A proline, the middle one of three in a row, sits in a surface loop of the target, peptide-methionine (R)-S-oxide reductase, where a nanobody is modelled to dock. All structures and binding effects described here are computed rather than measured, and may be mistaken.

Target sequence: MSSPPTSSSPPTSSSLTSSAAADAVQTRSDAEWREILTPDQYRVLREHGTERAGTSCLNAEKRPGVFHCAGCDAPLFVTGTKFESGTGWPSFFDPLDDAVETTVDRSHWMTRTEVHCAHCKGHLGHVFDDGPPPTGLRYCMNGLSLRFEPEA

Starting nanobody: EVQLVESGGGLVQPGGSLRLSCAASGFTSFDDFNYWVRQAPGKGLEWVAYIRDSGGRKYYVDSVKGRFTISRDNAKKSLYLQMNSLRAEDTAVYYCARYALQPGSDNGSGTASLYRGQGTLVTVSS

The predicted pose of the binder on its target:
């Protein structure tokens, strides 16, 4: 018959590994990023570019799964918060806990809230307050900044 | 044409239960009907629960968490709300709904509109 796993594991190595991995990602050079990312991904994640509306295949992606940062592979969104916005960019009403951070855009003619990966600081897109319940938010993300992993 | 019919409301004592149903006909896609919303007397619409698809994540307004359960049956084009441990504050007309967004430019100046049925009245009173 099956045996249960025997050890309740103390969390000995994960803290150090997490801290070391976070430091490595944050110190990654431009050359290292160019090795990992396609040129178009680099323009978005590292140079704050925006892909043209309607170009991402992720606009139509509806399978259950996780949208990861294309740069560092951190999980950012799940399909359950994805919605059709009509904008031509993948749209979500809520990120995973602690997955993203924001910076206020200082334009005098327009205030936007920039959204980036909390782990690698790669640019993802912007968040707006015209979204649906429960949050009222629309995280308007570049598909080039994301990698979709469907559920098994 | 397209019809949405909410049902299952009624008068119930505090602590009671009701199961609401929403049946849709004439739609080419039922996938967009993901919400239960409610309107208490003299108040605005409040979202109550959200489900994306049959096995998807479920979201609830804090005041109903643990008491209400949303579910759907796409083959029957139906959305359900099981309401347990009802309280006087749950008294409202309940609607199944979709939000249709007409987003603005990149600066977030879009609009939202709500498409819903006629609703079903739930009254919780001793």
């Amino acid at each position: 018959m099956s045996s249960p796993p025997t050890s309740s594991s103390p969390p000995t190595s994960s803290s150090l590994t997490s801290s070391a991995a976070a430091d490595a990602v944050q110190t990654r050079s431009d050359a290292e990023w160019r090795e990992i990312l396609t040129p178009d991904q680099y323009r978005v994640l590292r140079e704050h570019g925006t892909e043209r509306a309607g170009t991402s295949c992720l606009n139509a992606e509806k399978r259950p799964g996780v949208f990861h940062c294309a740069g560092c592979d951190a999980p950012l969104f799940v399909t359950g918060t994805k919605f059709e916005s009509g904008t031509g960019w993948p749209s979500f009403f809520d990120p995973l806990d602690d997955a993203v951070e924001t910076t206020v855009d200082r334009s005098h003619w327009m205030t936007r809230t920039e959204v980036h990966c909390a782990h690698c600081k790669g640019h993802l897109g912007h968040v707006f307050d015209d979204g649906p319940p429960p949050t009222g938010l629309r995280y308007c993300m570049n598909g080039l900044s994301l990698r979709f992993e469907p559920e098994a | 044409e397209v019809q949405l019919v909410e049902s299952g409301g009624g008068l119930v004592q505090p602590g009671g239960s009701l199961r609401l149903s929403c049946a849709a006909s004439g739609f080419t896609s039922f996938d967009d009907f993901n919400y239960w919303v409610r309107q208490a007397p003299g108040k605005g619409l409040e979202w109550v629960a959200y489900i994306r698809d049959s096995g998807g994540r479920k979201y609830y307004v804090d005041s109903v968490k643990g008491r209400f359960t949303i579910s759907r049956d796409n083959a029957k084009k139906s959305l359900y709300l099981q309401m347990n441990s009802l309280r006087a504050e749950d008294t409202a007309v309940y609607y199944c709904a979709r939000y249709a967004l007409q987003p603005g430019s990149d600066n977030g100046s879009g609009t939202a509109s709500l498409y819903r049925g006629q609703g079903t009245l739930v009254t919780v009173s001793s």

Residues are numbered sequentially along each chain, not by an antibody scheme. That proline, target P133, initially lies against binder Y35 (CDR1), W47 (framework) and Y99 (CDR3). Each step makes substitutions in the incumbent, the best nanobody so far, and is compared with it.

Step 1 is R57M+Y99I. Binder R57, in CDR2, rests on target V78, and Y99 on target P133. The pair is predicted to impair binding. No reliable pose emerges, but isoleucine may cover the proline loop less well than a flat ring does.

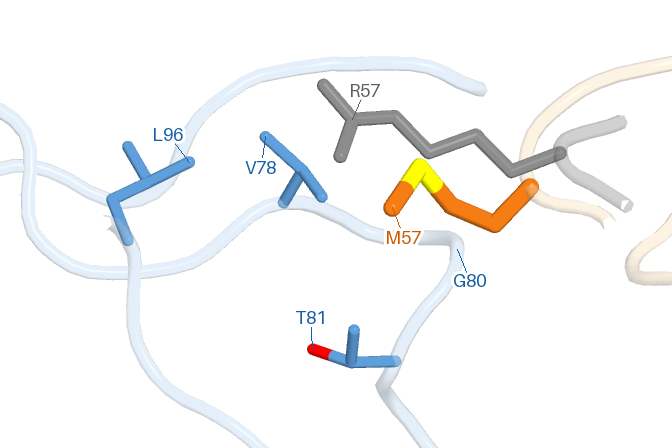
R57M near target V78, G80, T81 and L96, with the old side chain gray, the new one orange and target residues blue. Throughout, dashed lines are the polar contacts of just the one model drawn; the text follows the consensus of the predictions, so the two can differ.

Step 2, S105E+G110H, alters CDR3, where S105 grazes target R138 and the G110 backbone hydrogen-bonds to target D130. Predicted binding is reduced, and the docking becomes uncertain. A side chain in place of glycine may hinder the backbone shape that this bond needs.

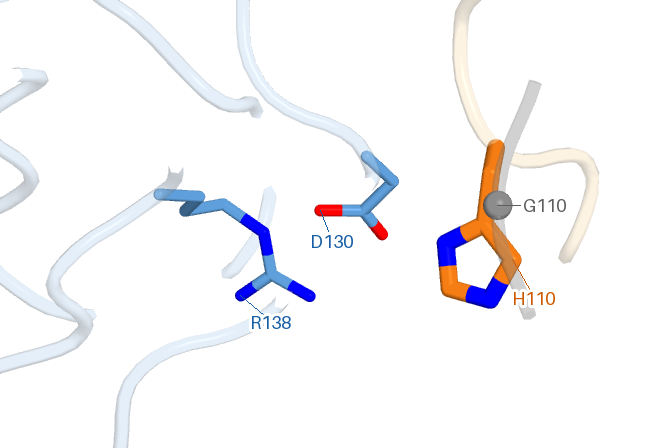
G110H laid onto the earlier pose, beside target D130 and R138.

Step 3 tests R52T+P103Y. In CDR2, R52 hydrogen-bonds to the backbone of target K82; in CDR3, P103 lies on target G86 and T87. These substitutions are predicted to diminish binding. The variant cannot be placed with confidence. Losing proline's rigidity could loosen CDR3, though either change may be responsible.

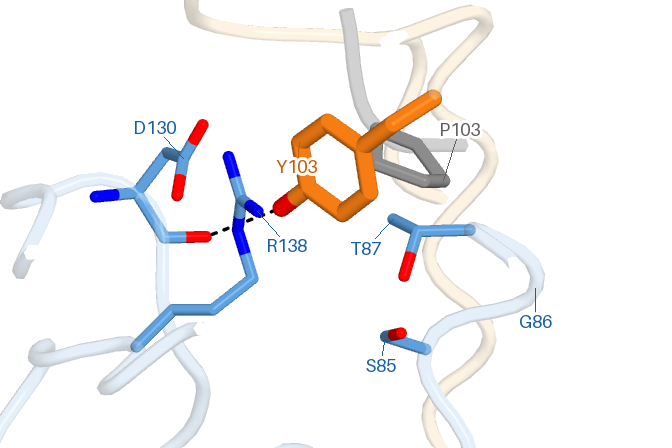
P103Y with target S85, G86 and T87.

Step 4, Y50T+G110T, replaces a CDR2 ring that meets target F93 and the glycine bonded to target D130. Predicted binding is greatly reduced, so the starting design remains the incumbent. There is no dependable pose, but threonine plausibly offers too little surface at the first site and too little flexibility at the second.

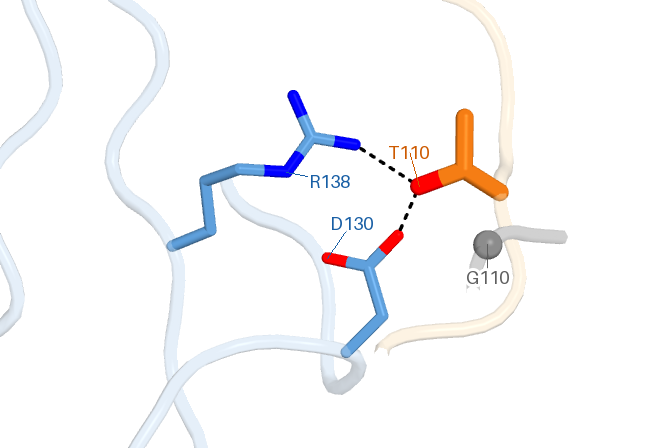
G110T with target D130 and R138.

Step 5 is Y99F+Q102T, both in CDR3. Y99 contacts target P133, while Q102 has no lasting partner. The pair is predicted to improve binding and is carried forward. F99 lies against target F83, G131 and P132, and binder L101 gains contact with target R138. Shedding the hydroxyl may let the ring settle into this largely nonpolar patch, although its contribution is not separated from that of Q102T.

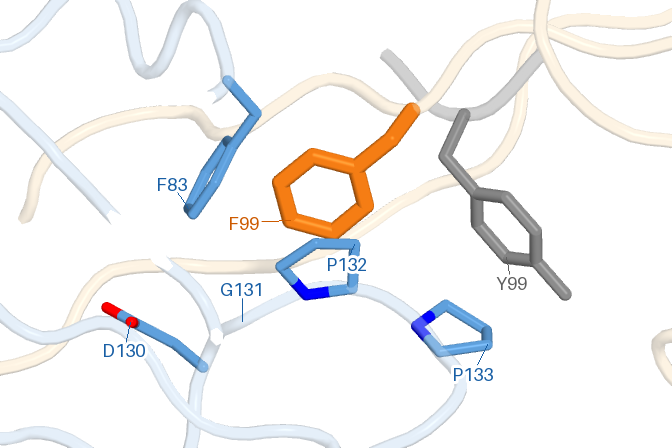
Y99F among target F83, G131, P132 and P133.

Step 6 introduces G55D+L101Y. G55, in CDR2, makes no consistent contact, whereas L101 sits against target S85, D130 and R138. The variant is predicted to impair binding severely. Its placement is unresolved; tyrosine may be too large for the space that leucine fills, or aspartate may strain CDR2.

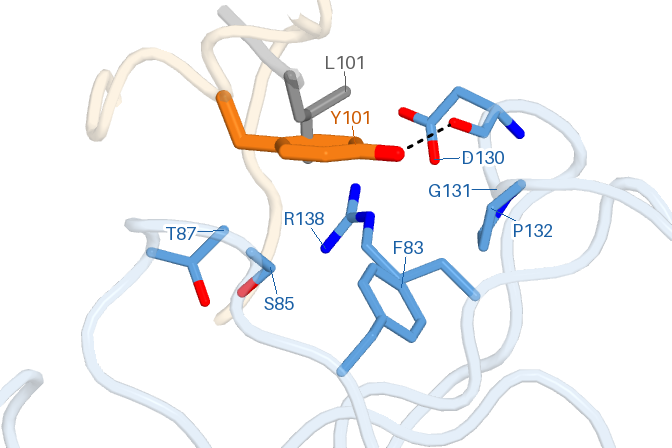
L101Y with target F83, S85, D130 and R138.

Step 7, L101V+S109I, changes the same leucine and a CDR3 serine that brushes target F128, D130 and R138. Predicted binding is sharply reduced, with no trustworthy pose. The shorter valine might not reach leucine's partners, and isoleucine might crowd the neighbouring surface.

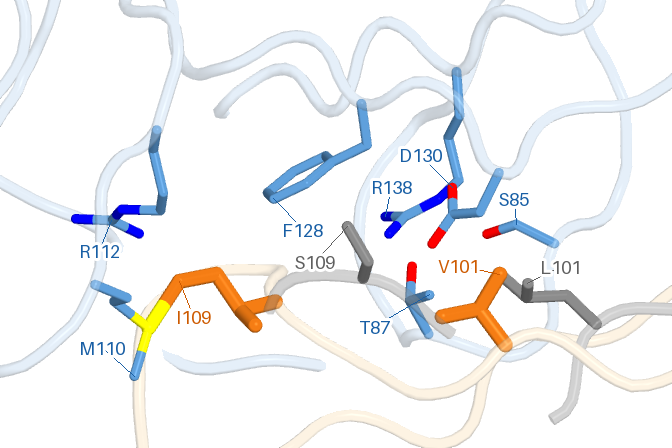
L101V+S109I with target S85, F128, D130 and R138.

Step 8 is F99T+G108L. F99 occupies the patch at target F83, G131 and P132, and G108 in CDR3 skims target F128, D130 and R138. Together they are predicted to diminish binding greatly. The nanobody docks differently, with T99 only glancing off target G80 and L108 finding no regular partner. The shift is consistent with the loss of an aromatic anchor, though the added leucine could also displace the loop.

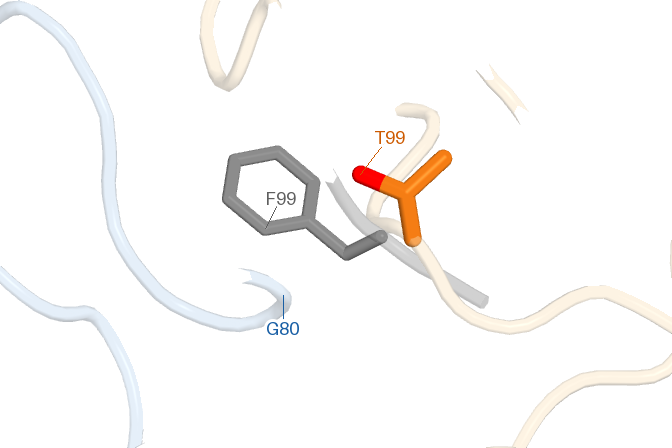
F99T near target G80, with the old binder laid onto the new pose.

Step 9 makes one substitution, S54R, at a CDR2 position without persistent target contact. Predicted binding is much reduced. No convincing pose results, but in the incumbent's geometry arginine would lie near target K62 and R63, suggesting charge repulsion or crowding.

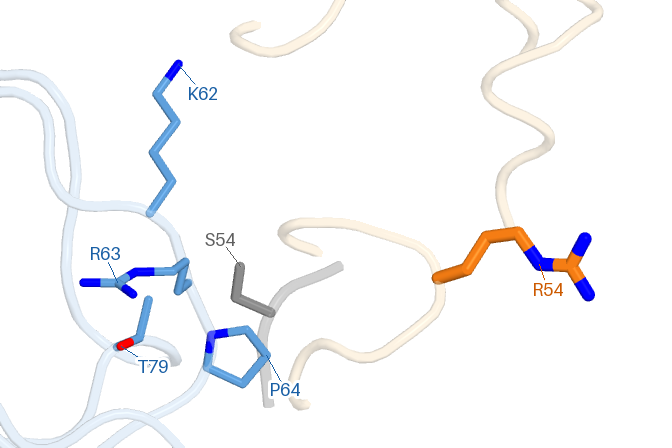
S54R laid onto the earlier pose, near target K62, R63, P64 and T79.

Step 10 tests L101E+N107I in CDR3, where L101 meets target S85, D130 and R138 and N107 leans on target W89. This combination is predicted to impair binding strongly, and its docking is uncertain. Glutamate could in principle pair with target R138, but it would also bring a negative charge close to target D130 and give up nonpolar surface.

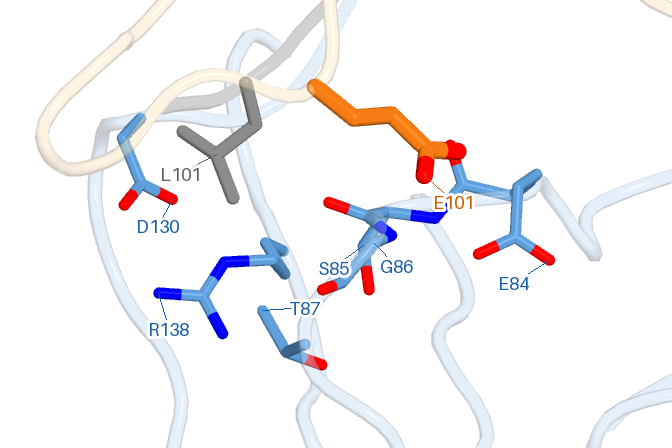
L101E laid onto the earlier pose, near target E84, S85, D130 and R138.

Step 11, D32L, replaces a CDR1 aspartate that only grazes target E84. Predicted binding is greatly reduced, and no reliable complex is obtained. So faint a contact does not explain the result; the aspartate may instead support the binder's own loop structure.

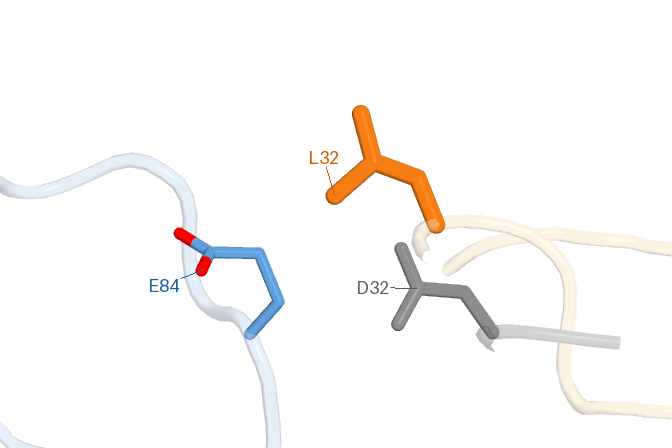
D32L beside target E84.

Step 12 is T102Q+A112G, which restores the starting glutamine and trims a CDR3 alanine. T102 has no stable partner, and A112 lightly touches target D130. The pair is predicted to boost binding, and the variant becomes the incumbent. Q102 likewise lacks a partner and G112 keeps the light touch, while binder L114 now reaches target P133. Glycine may let the end of CDR3 adjust, though neither substitution is tested alone.

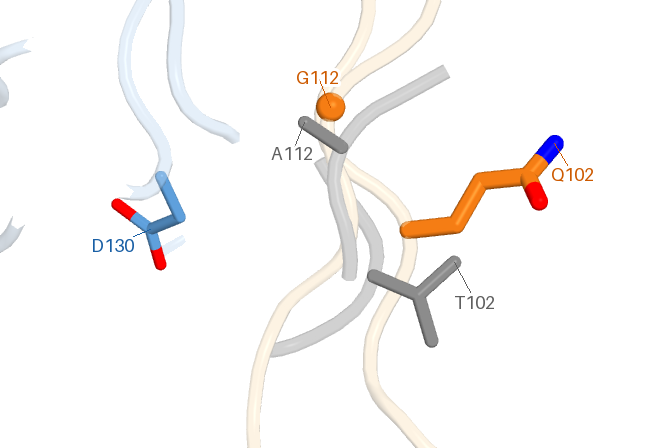
T102Q+A112G with target D130.

Step 13 tests R52S. In the incumbent, R52 hydrogen-bonds to the backbone of target T79 and K82 and presses against target T79 and G80. Predicted binding is improved, and the substitution is kept. S52 rests on target G80 without those hydrogen bonds, binder D31 gains contact with target K62, and binder L114 leaves target P133. A small neutral residue probably suits a surface flanked by lysines better than a long, positively charged one.

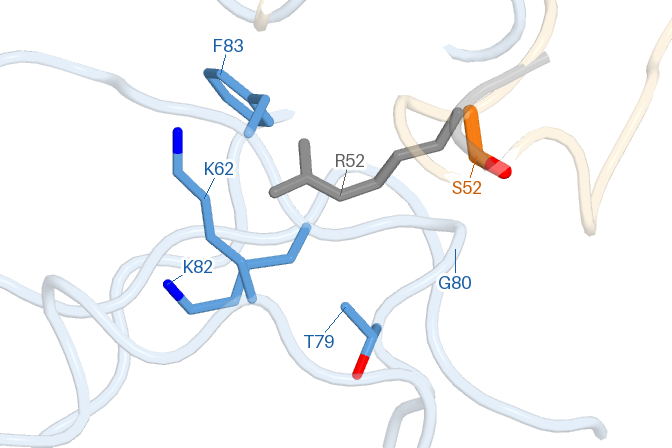
R52S with target K62, T79, G80 and K82.

Step 14 combines S54T+L101D. S54 now brushes target P64, and L101 still lies against target S85, D130 and R138. The changes are predicted to diminish binding sharply. No pose is well supported, but as with glutamate, an acid beside target D130 may be a poor replacement for leucine.

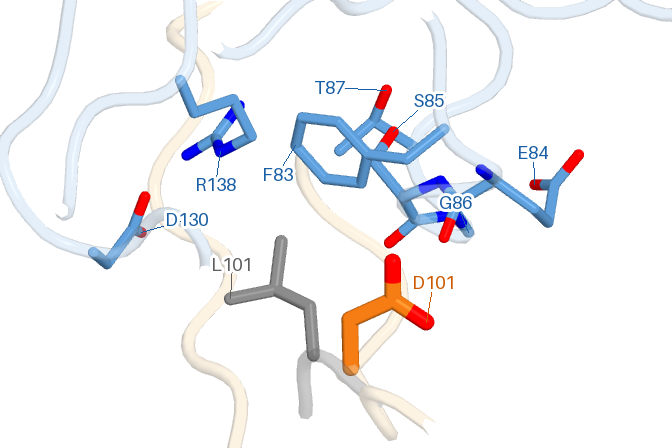
L101D with target E84, S85, D130 and R138.

Step 15 is D32S+Y50V. D32 skims target E84, while Y50 contacts target F93 and hydrogen-bonds to the backbone of target G80. Predicted binding is strongly reduced. S32 has no lasting contact, V50 scarcely reaches target P134, and binder D31 loses target K62. Valine supplies neither the ring nor the hydroxyl, a likely cost, although step 11 shows that position 32 is itself sensitive.

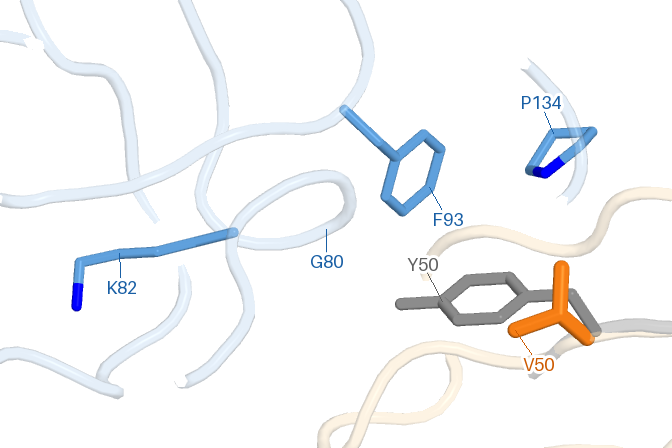
Y50V with target G80, K82, F93 and P134.

Step 16, Y35P+Y50I, changes that same Y50 together with Y35, which lies on target P133 and hydrogen-bonds to its backbone. The pair is predicted to impair binding greatly. P35 hardly touches target P133, and I50 contacts target P133 and P134 instead of F93. The backbone of binder N107 gains a hydrogen bond to target R112, but binder D31 and Y59 lose target K62 and P134, respectively. The new contacts apparently cannot replace two rings and their hydrogen bonds, and proline may also distort the binder's backbone.

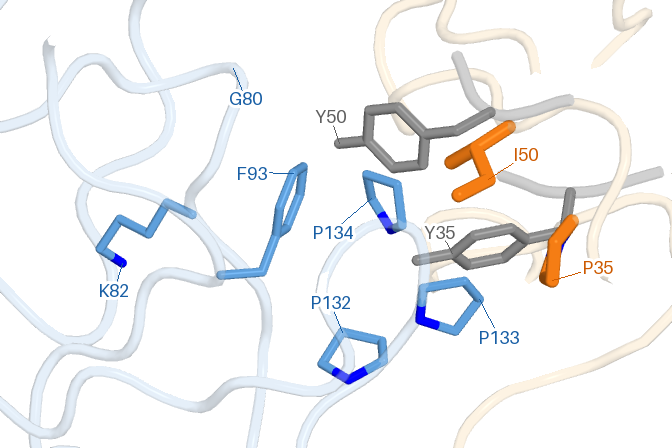
Y35P+Y50I with target G80, F93, P133 and P134.

The best design overall is the incumbent from step 13, which differs from the start by R52S+Y99F+A112G. Its predicted binding is greatly improved over the start, and its interface is modelled with confidence.

Final nanobody: EVQLVESGGGLVQPGGSLRLSCAASGFTSFDDFNYWVRQAPGKGLEWVAYISDSGGRKYYVDSVKGRFTISRDNAKKSLYLQMNSLRAEDTAVYYCARFALQPGSDNGSGTGSLYRGQGTLVTVSS

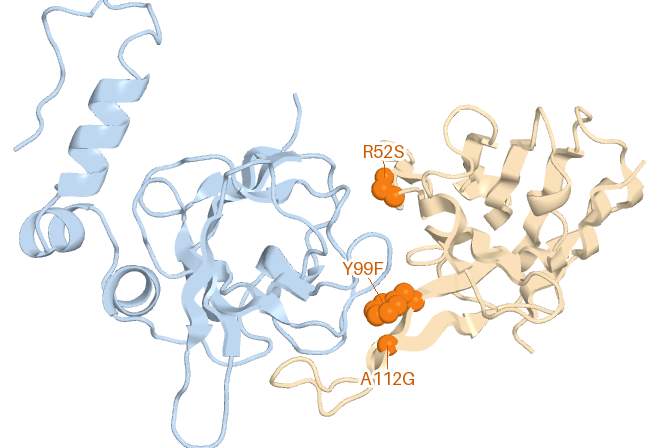
The whole final complex, with the target pale blue, the binder pale orange and side chains that differ from the start as orange spheres.

Against this target, the predictions favor aromatic side chains around the proline loop and the nearby phenylalanines. Binder Y35 and W47 cover target P133, W47 and Y59 meet target P134, Y50 and Y59 share target F93, and F99 fits against target F83, G131 and P132. Tyrosines at binder positions 35 and 50 also hydrogen-bond to the target backbone. Leucine appears to suit binder position 101, against target S85, D130 and R138, although every replacement there comes with a second substitution.

At the edge of the site, the predictions favor a small neutral residue at binder position 52, in a design where D31 forms a salt bridge with target K62 and R57 rests on target V78 and G80. They also favor keeping binder D32 and, more tentatively, glycines at 110 and 112. They argue against arginine at 54, against trading the interface rings for nonaromatic residues, and against acidic, shorter or bulkier side chains at 101.